Designing a nanobody against ferrous iron transport protein A

The target is ferrous iron transport protein A from Ignavibacteria, possibly a single domain of the full protein.

Target sequence: MTKKNVKHKLKSETLDTVKKGMKVIIATLPDGIEKAQLIRLGITKGSVVLCLERLPGGTIVLKRNRQEIAIGYPLAKKIKFSPDDNA

Starting nanobody sequence: EVQLLESGGGEVQPGGSLRLSCAASGFTFSDYMMSWYRQAPGKQREWVSVILTNGQTFYAESVKGRFTISRDNAKNTLYLQMSSLRAEDTAVYYCAKTDVRGGGTPSDYWGQGTLVTVKP

A model of the two together, with the target as the first chain:
Amino acid sequence: MTKKNVKHKLKSETLDTVKKGMKVIIATLPDGIEKAQLIRLGITKGSVVLCLERLPGGTIVLKRNRQEIAIGYPLAKKIKFSPDDNA
Amino acid sequence: EVQLLESGGGEVQPGGSLRLSCAASGFTFSDYMMSWYRQAPGKQREWVSVILTNGQTFYAESVKGRFTISRDNAKNTLYLQMSSLRAEDTAVYYCAKTDVRGGGTPSDYWGQGTLVTVKP
Repeated sequence: MTKKNVKHKLKSETLDTVKKGMKVIIATLPDGIEKAQLIRLGITKGSVVLCLERLPGGTIVLKRNRQEIAIGYPLAKKIKFSPDDNA
Repeated sequence: EVQLLESGGGEVQPGGSLRLSCAASGFTFSDYMMSWYRQAPGKQREWVSVILTNGQTFYAESVKGRFTISRDNAKNTLYLQMSSLRAEDTAVYYCAKTDVRGGGTPSDYWGQGTLVTVKP
């Protein structure tokens, strides 16, 4: 029941690995207060974002619509995404 | 056509200050985040600072607390106020407009650079 028959899931990467110029779909948000913070910034499951820049120290600058959103490394590690192949 | 023209470089003693300017034209300046980079002799070009369109700023750890990036959207001008300068700050400083057309260097558009020399 515990470890048996676990399928190898297609790996979803965390947002700290996104590269400049990638357009991605937000897949998973962390629970709790961090989720609320992301929702206030307009980031929810299904949001399409463009990575504008990866800064030294791990901060990711994303573009969503006409707004730029800076996400620090600790938070970016907790957010999963999938590629937006339709972009 | 996009043009970026840096100015304000020169020689300065350790502990001194300089203000760099970057005059921008050929695009809607206020719509883009703007960056400073520098390249010291024999080293790769390194990122120094960025200012977002909403005014948020970020700095390389090596300059944090000593450099201040700012912009004046009415004058289409980007600034870098440098204080407490050290010998390791000696470099050619470049203004950059960030381009998002693909995964690569932060911008296709660079100025010619302005030389800052901090005497030993």

The site lies mostly on the target's strands, where hydrophobic L50, L52, L55, V61, I69 and A70 mix with charged E53, K63 and E68. Loops add K20, P56 and R66. Numbering is sequential along each chain and follows no antibody scheme. The structures and binding changes for every variant are computed predictions, not measurements. Each round alters the incumbent, the best design so far.

Round 1. Problem: What follows from T to S at position 53, in the binder's CDR2? Solution: The substitution is predicted to boost binding, and it enters the incumbent. Threonine packs against target E68 and hydrogen-bonds to it through both backbone and side chain. Serine keeps the bonds and gives up the packing, which suggests that threonine's methyl group is dispensable.

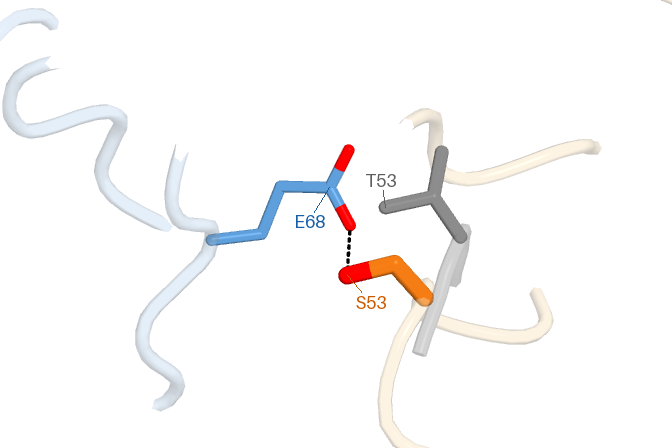
T to S at position 53 beside target E68, with the old side chain gray, the new one orange and the target residue blue. Here and below, any dashes link polar atoms that lie close in one sampled model; only those that persist from model to model count as bonds in the text.

Round 2. Problem: How does M to I at position 33, in CDR1, affect the design? Solution: Predicted binding is far weaker, so methionine stays. Binder M33 lies against target L52 and E68, and its backbone hydrogen-bonds to E68. The variant cannot be placed reliably on the target. Isoleucine is also hydrophobic, but its branched shape may not fit where flexible methionine does.

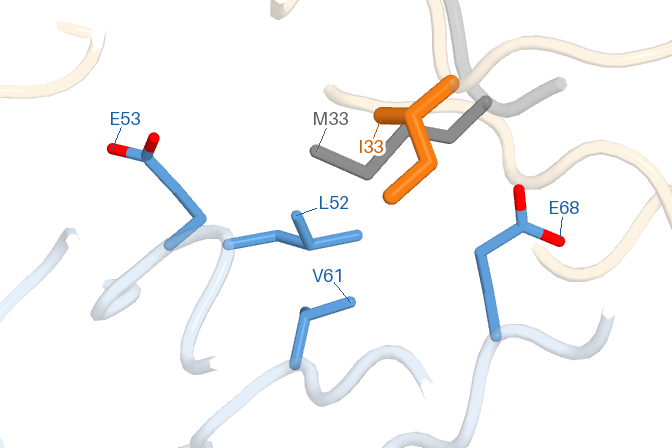
M to I at position 33, with target L52, E53, V61 and E68.

Round 3. Problem: What about M to N at position 33? Solution: This is expected to reduce affinity greatly, and the incumbent stands. No dependable binding arrangement emerges. Shorter, polar asparagine is probably a poor partner for target L52, and together with isoleucine it suggests that methionine's reach matters.

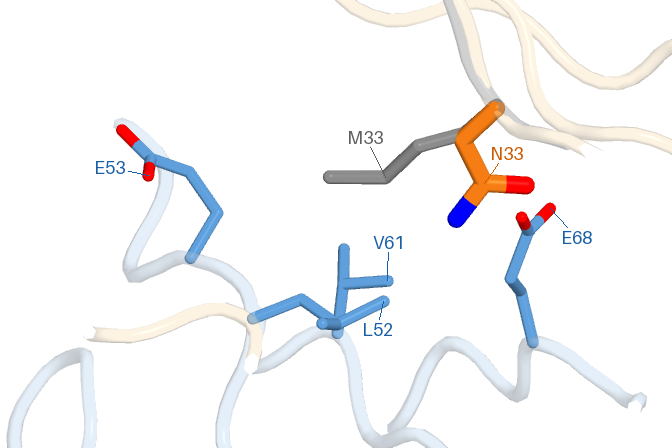
M to N at position 33, overlaid on the earlier pose near target L52, E53, V61 and E68.

Round 4. Problem: CDR2 receives S to N at position 53 and F to L at position 58. What results? Solution: The variant is predicted to bind more tightly and becomes the incumbent. Binder N53 keeps the backbone hydrogen bond to target E68, trades serine's side-chain bond for packing there, and bonds to the backbone of target R66. Binder L58 retains target L55 but loses phenylalanine's contacts with T59 and A70. Elsewhere, binder M33, L52 and V100 gain contact with target V61, E68 and K20, respectively, while binder V50 and P106 ease away from target L55 and G21. The new bond may help, but neither substitution is tested alone.

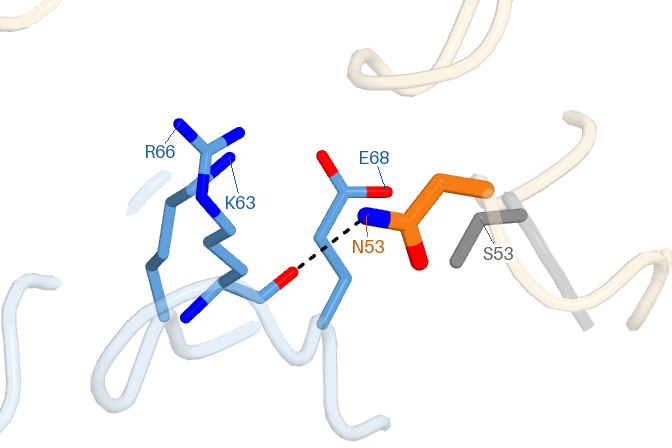
S to N at position 53, with target K63, R66 and E68.

Round 5. Problem: What does V to A at position 100, in CDR3, do? Solution: It is predicted to be neutral, and valine is retained. Valine touches target K20, G21, L50 and L52, whereas alanine reaches only L50. Binder P106 picks up target G21, perhaps offsetting the loss.

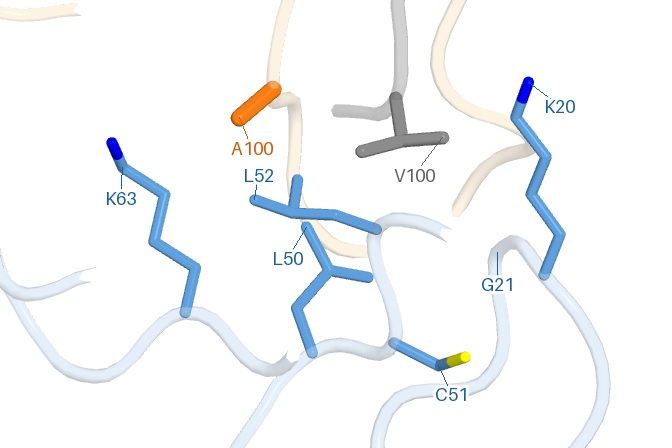
V to A at position 100, with target K20, G21, L50, C51, L52 and K63.

Round 6. Problem: How does the design respond to N to R at position 53? Solution: This is predicted to diminish binding sharply and is discarded. Asparagine hydrogen-bonds with target R66 and E68, while the arginine variant has no trustworthy placement. Although a pairing with E68 looks possible, arginine may be too long, or repelled by target K63 and R66.

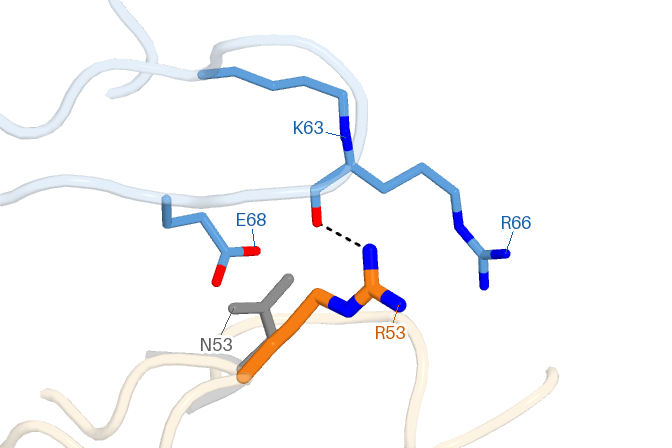
N to R at position 53, with target K63, R66 and E68.

Round 7. Problem: What comes of V to I at position 50 with L to R at position 52, both in CDR2? Solution: The pair is predicted to be strongly deleterious, and neither is kept. Binder V50 only grazes target L55, but binder L52 rests on target V61, E68 and I69. The variant's contacts are uncertain. A charge on that largely nonpolar patch is a plausible cause, though the isoleucine may contribute.

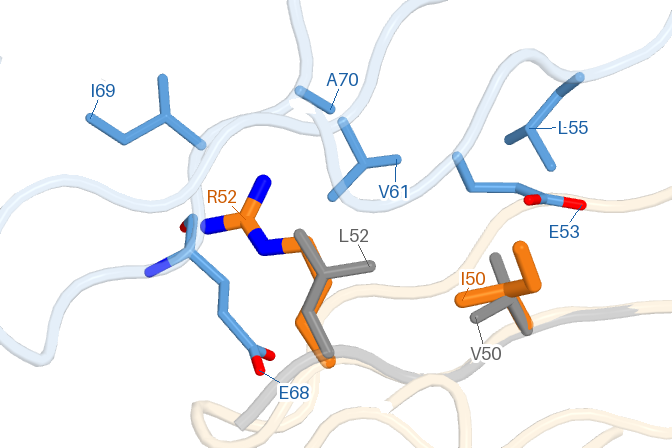
V to I at position 50 and L to R at position 52, overlaid on the earlier pose near target L55, V61, E68 and I69.

Round 8. Problem: Suppose the pair is instead V to A at position 50 and L to D at position 52. What then? Solution: Predicted binding is much weaker, leaving the incumbent in place. No convincing complex forms. Aspartate would put a negative charge beside target E68 and remove leucine's cover of target V61 and I69, but its effect cannot be separated from alanine's.

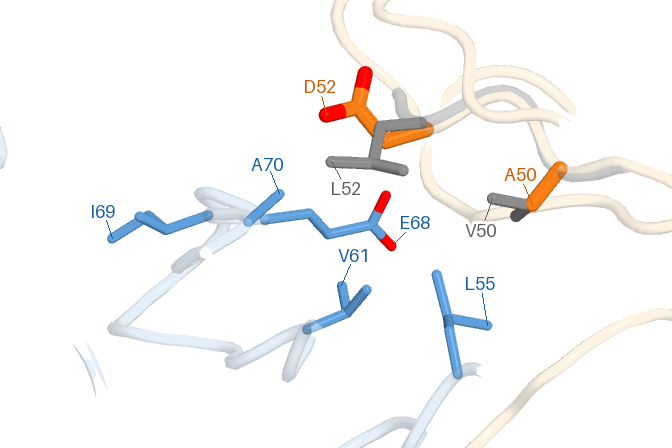
V to A at position 50 and L to D at position 52, overlaid on the earlier pose near target L55, V61, E68 and I69.

Round 9. Problem: How do L to V at position 52 and Q to H at position 56, in CDR2, fare together? Solution: The variant is predicted to bind far more weakly and is set aside. Its position on the target is unresolved. Binder Q56 merely brushes target A70, so suspicion falls, without proof, on valine being too short to replace leucine against target V61 and I69.

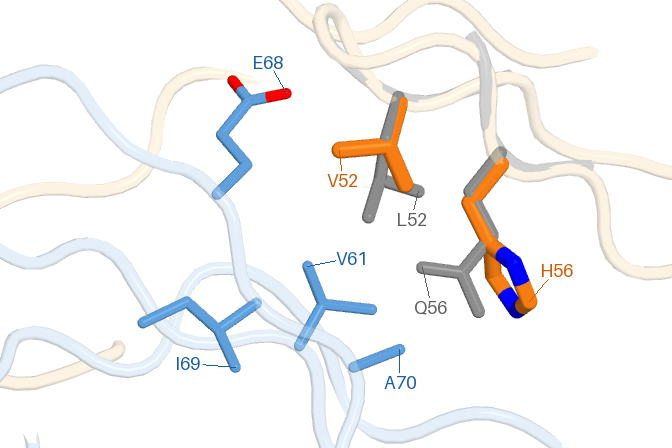
L to V at position 52 and Q to H at position 56, overlaid on the earlier pose near target V61, E68, I69 and A70.

Round 10. Problem: What is the effect of L to A at position 52 alone? Solution: It is expected to reduce affinity severely, so leucine remains. The variant finds no reliable fit. This time the loss belongs to a single substitution, probably because a methyl group cannot span target V61, E68 and I69 as leucine does.

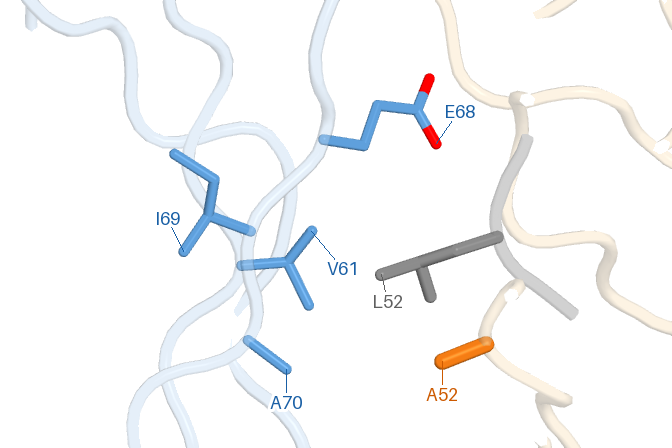
L to A at position 52, with target V61, E68, I69 and A70.

Round 11. Problem: N to E at position 54, in CDR2, accompanies D to E at position 108, in CDR3. What happens? Solution: Together they are predicted to diminish binding greatly, and both are dropped. In the incumbent, binder N54 skims target E68 and binder D108 forms a salt bridge with target K20. The variant's contacts cannot be assigned. Glutamate might repel E68 from position 54, disturb the bridge from position 108, or both.

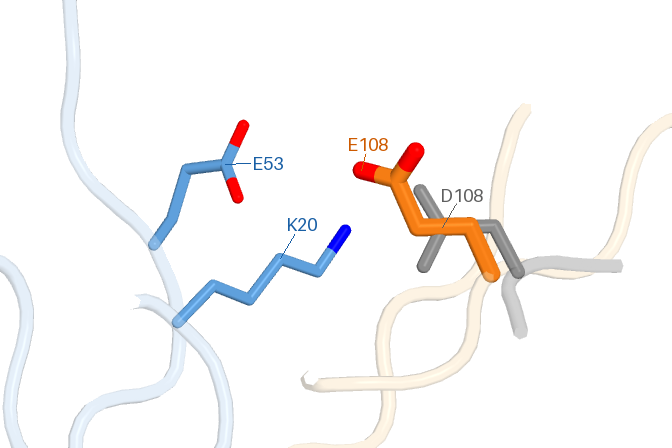
D to E at position 108, overlaid on the earlier pose near target K20 and E53.

Round 12. Problem: Where does L to T at position 52 lead? Solution: Predicted binding is far weaker, and the incumbent is unchanged. No credible bound arrangement appears. Threonine is shorter and more polar than leucine, so it probably covers target V61 and I69 poorly.

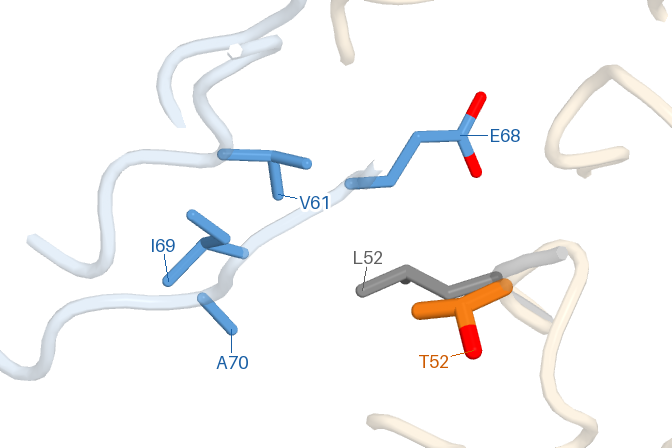
L to T at position 52, overlaid on the earlier pose near target V61, E68, I69 and A70.

Round 13. Problem: What does N to Q at position 53 bring? Solution: It is predicted to be highly deleterious, so asparagine stays. Glutamine carries the same amide one carbon farther out, yet the variant has no dependable placement. The spacing to target E68 and the backbone of R66 seems to call for a short side chain, consistent with the arginine result.

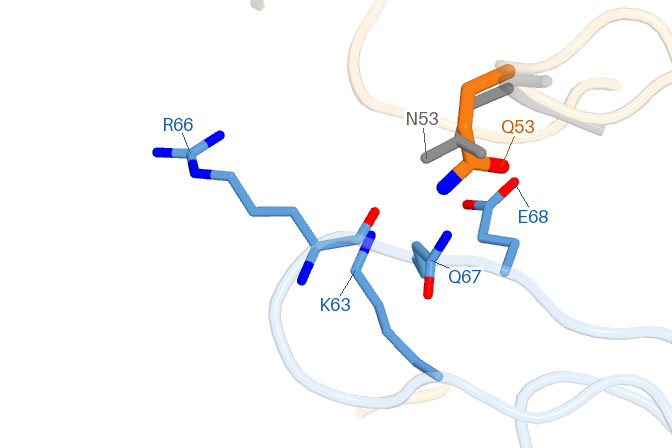
N to Q at position 53, overlaid on the earlier pose near target K63, R66, Q67 and E68.

Round 14. Problem: How does D to Q at position 31, in CDR1, combine with L to V at position 52? Solution: This design is predicted to bind much more weakly and is not carried forward. Binder D31 makes a salt bridge with target R66, and its backbone hydrogen-bonds to target K63. The new interface is undetermined, but glutamine lacks the charge for that bridge, and valine may fall short of target V61 and I69. Either could account for the loss.

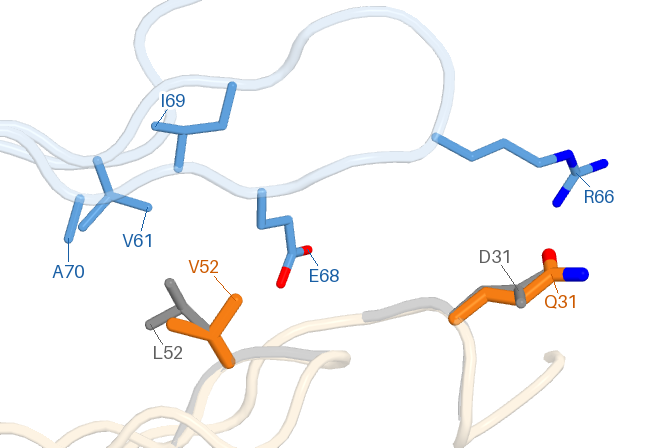
D to Q at position 31 and L to V at position 52, overlaid on the earlier pose near target V61, R66, E68 and I69.

Round 15. Problem: What follows from G to R at position 104, in CDR3? Solution: The substitution is expected to enhance affinity and joins the incumbent. Neither glycine nor arginine makes lasting contact with the target, so the contacts do not explain the gain.

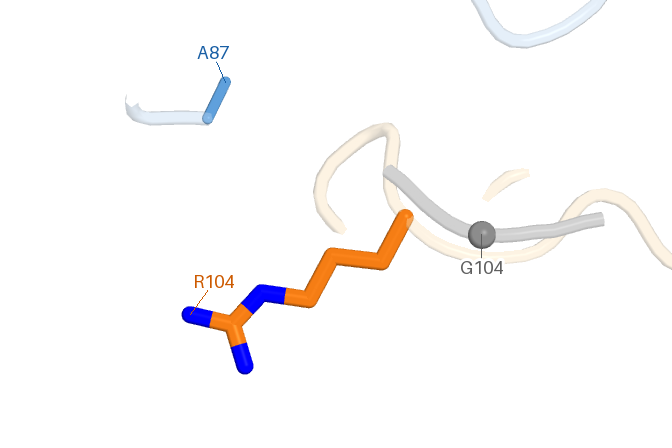
G to R at position 104, with target A87.

Round 16. Problem: How does T to I at position 57, in CDR2, fare? Solution: Predicted binding is essentially unchanged, and the incumbent keeps threonine. Neither residue engages the target consistently. Binder Q56 gains packing and a hydrogen bond at target A70, and binder L58 reaches target T59, while binder V100 loses target K20 and G21. These shifts may cancel.

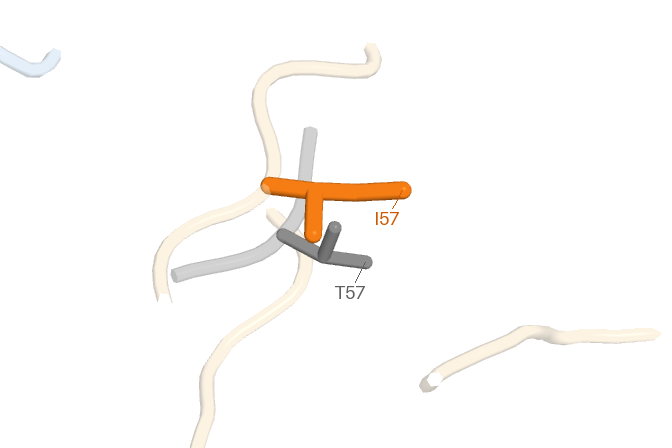
T to I at position 57, with no target residue close enough to draw.

Round 17. Problem: What results from F to V at position 29, in CDR1, with R to D at position 101, in CDR3? Solution: Predicted binding is stronger, and both enter the incumbent. Neither position holds a stable target contact before or after. Binder M33 shifts its packing from target E68 to E53, binder Q56 settles against target A70 and bonds to its backbone, and binder V100 releases target K20 and G21. The effect appears indirect and cannot be credited to either substitution alone.

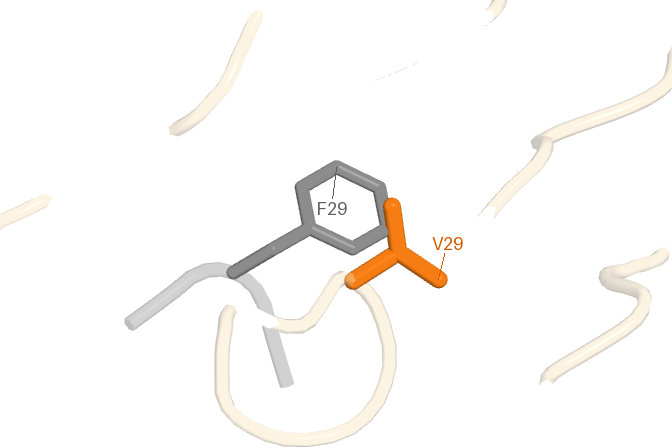
F to V at position 29, with no target residue near enough to show.

Round 18. Problem: What does T to I at position 57 do in this incumbent? Solution: Here it is predicted to be beneficial and is adopted. The position still has no persistent target contact with either side chain, so contacts offer no explanation. The contrast with round 16 suggests that a substitution's value can depend on the rest of the sequence.

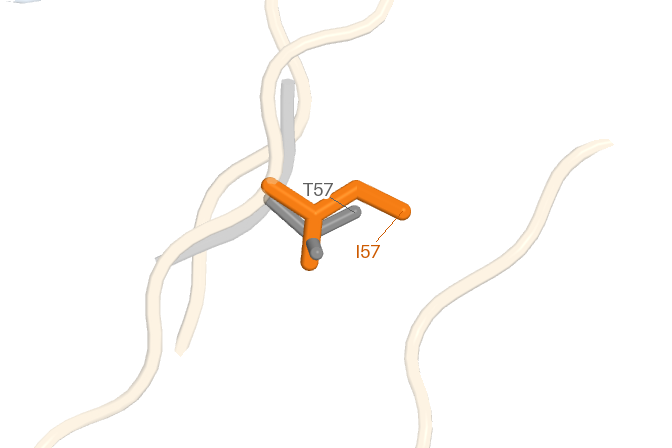
T to I at position 57, with no target residue within drawing range.

The round 18 design is the best overall and is predicted to bind far more tightly than the start. It carries F to V at position 29, T to N at position 53, T to I at position 57, F to L at position 58, R to D at position 101 and G to R at position 104.

Final sequence: EVQLLESGGGEVQPGGSLRLSCAASGFTVSDYMMSWYRQAPGKQREWVSVILNNGQILYAESVKGRFTISRDNAKNTLYLQMSSLRAEDTAVYYCAKTDVDGGRTPSDYWGQGTLVTVKP

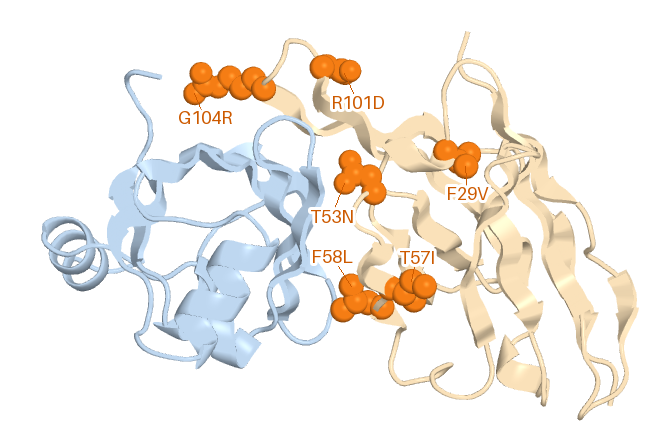
The final complex, with the target pale blue, the binder pale orange and the side chains that differ from the start as orange spheres.

The final interface is modelled with confidence, and the predictions favor hydrophobic side chains with enough reach at its center. Binder M33 covers target L52, E53 and V61, while binder L52 covers target V61, E68, I69 and A70. At binder position 53 they favor a short polar residue, with asparagine bonding to the backbone of target R66 and E68. Binder N54 and Q56 extend this hydrogen bonding to the target backbone at E68 and A70.

Around that center, binder W47 lies against target L55 and P56, binder L58 meets target T59, and binder P106 touches target K20, G21 and L52. Binder position 100, beside target L50, accepts valine or alanine. Binder D108 pairs with target K20, and keeping aspartate there and at position 31 is prudent, though neither is varied alone. Positions without direct contact, such as binder 57 and 104, can also raise predicted affinity.

The predictions argue against shorter branched or polar replacements for binder M33, smaller or charged residues at position 52, long side chains at position 53 and, less certainly, added negative charge beside target E68.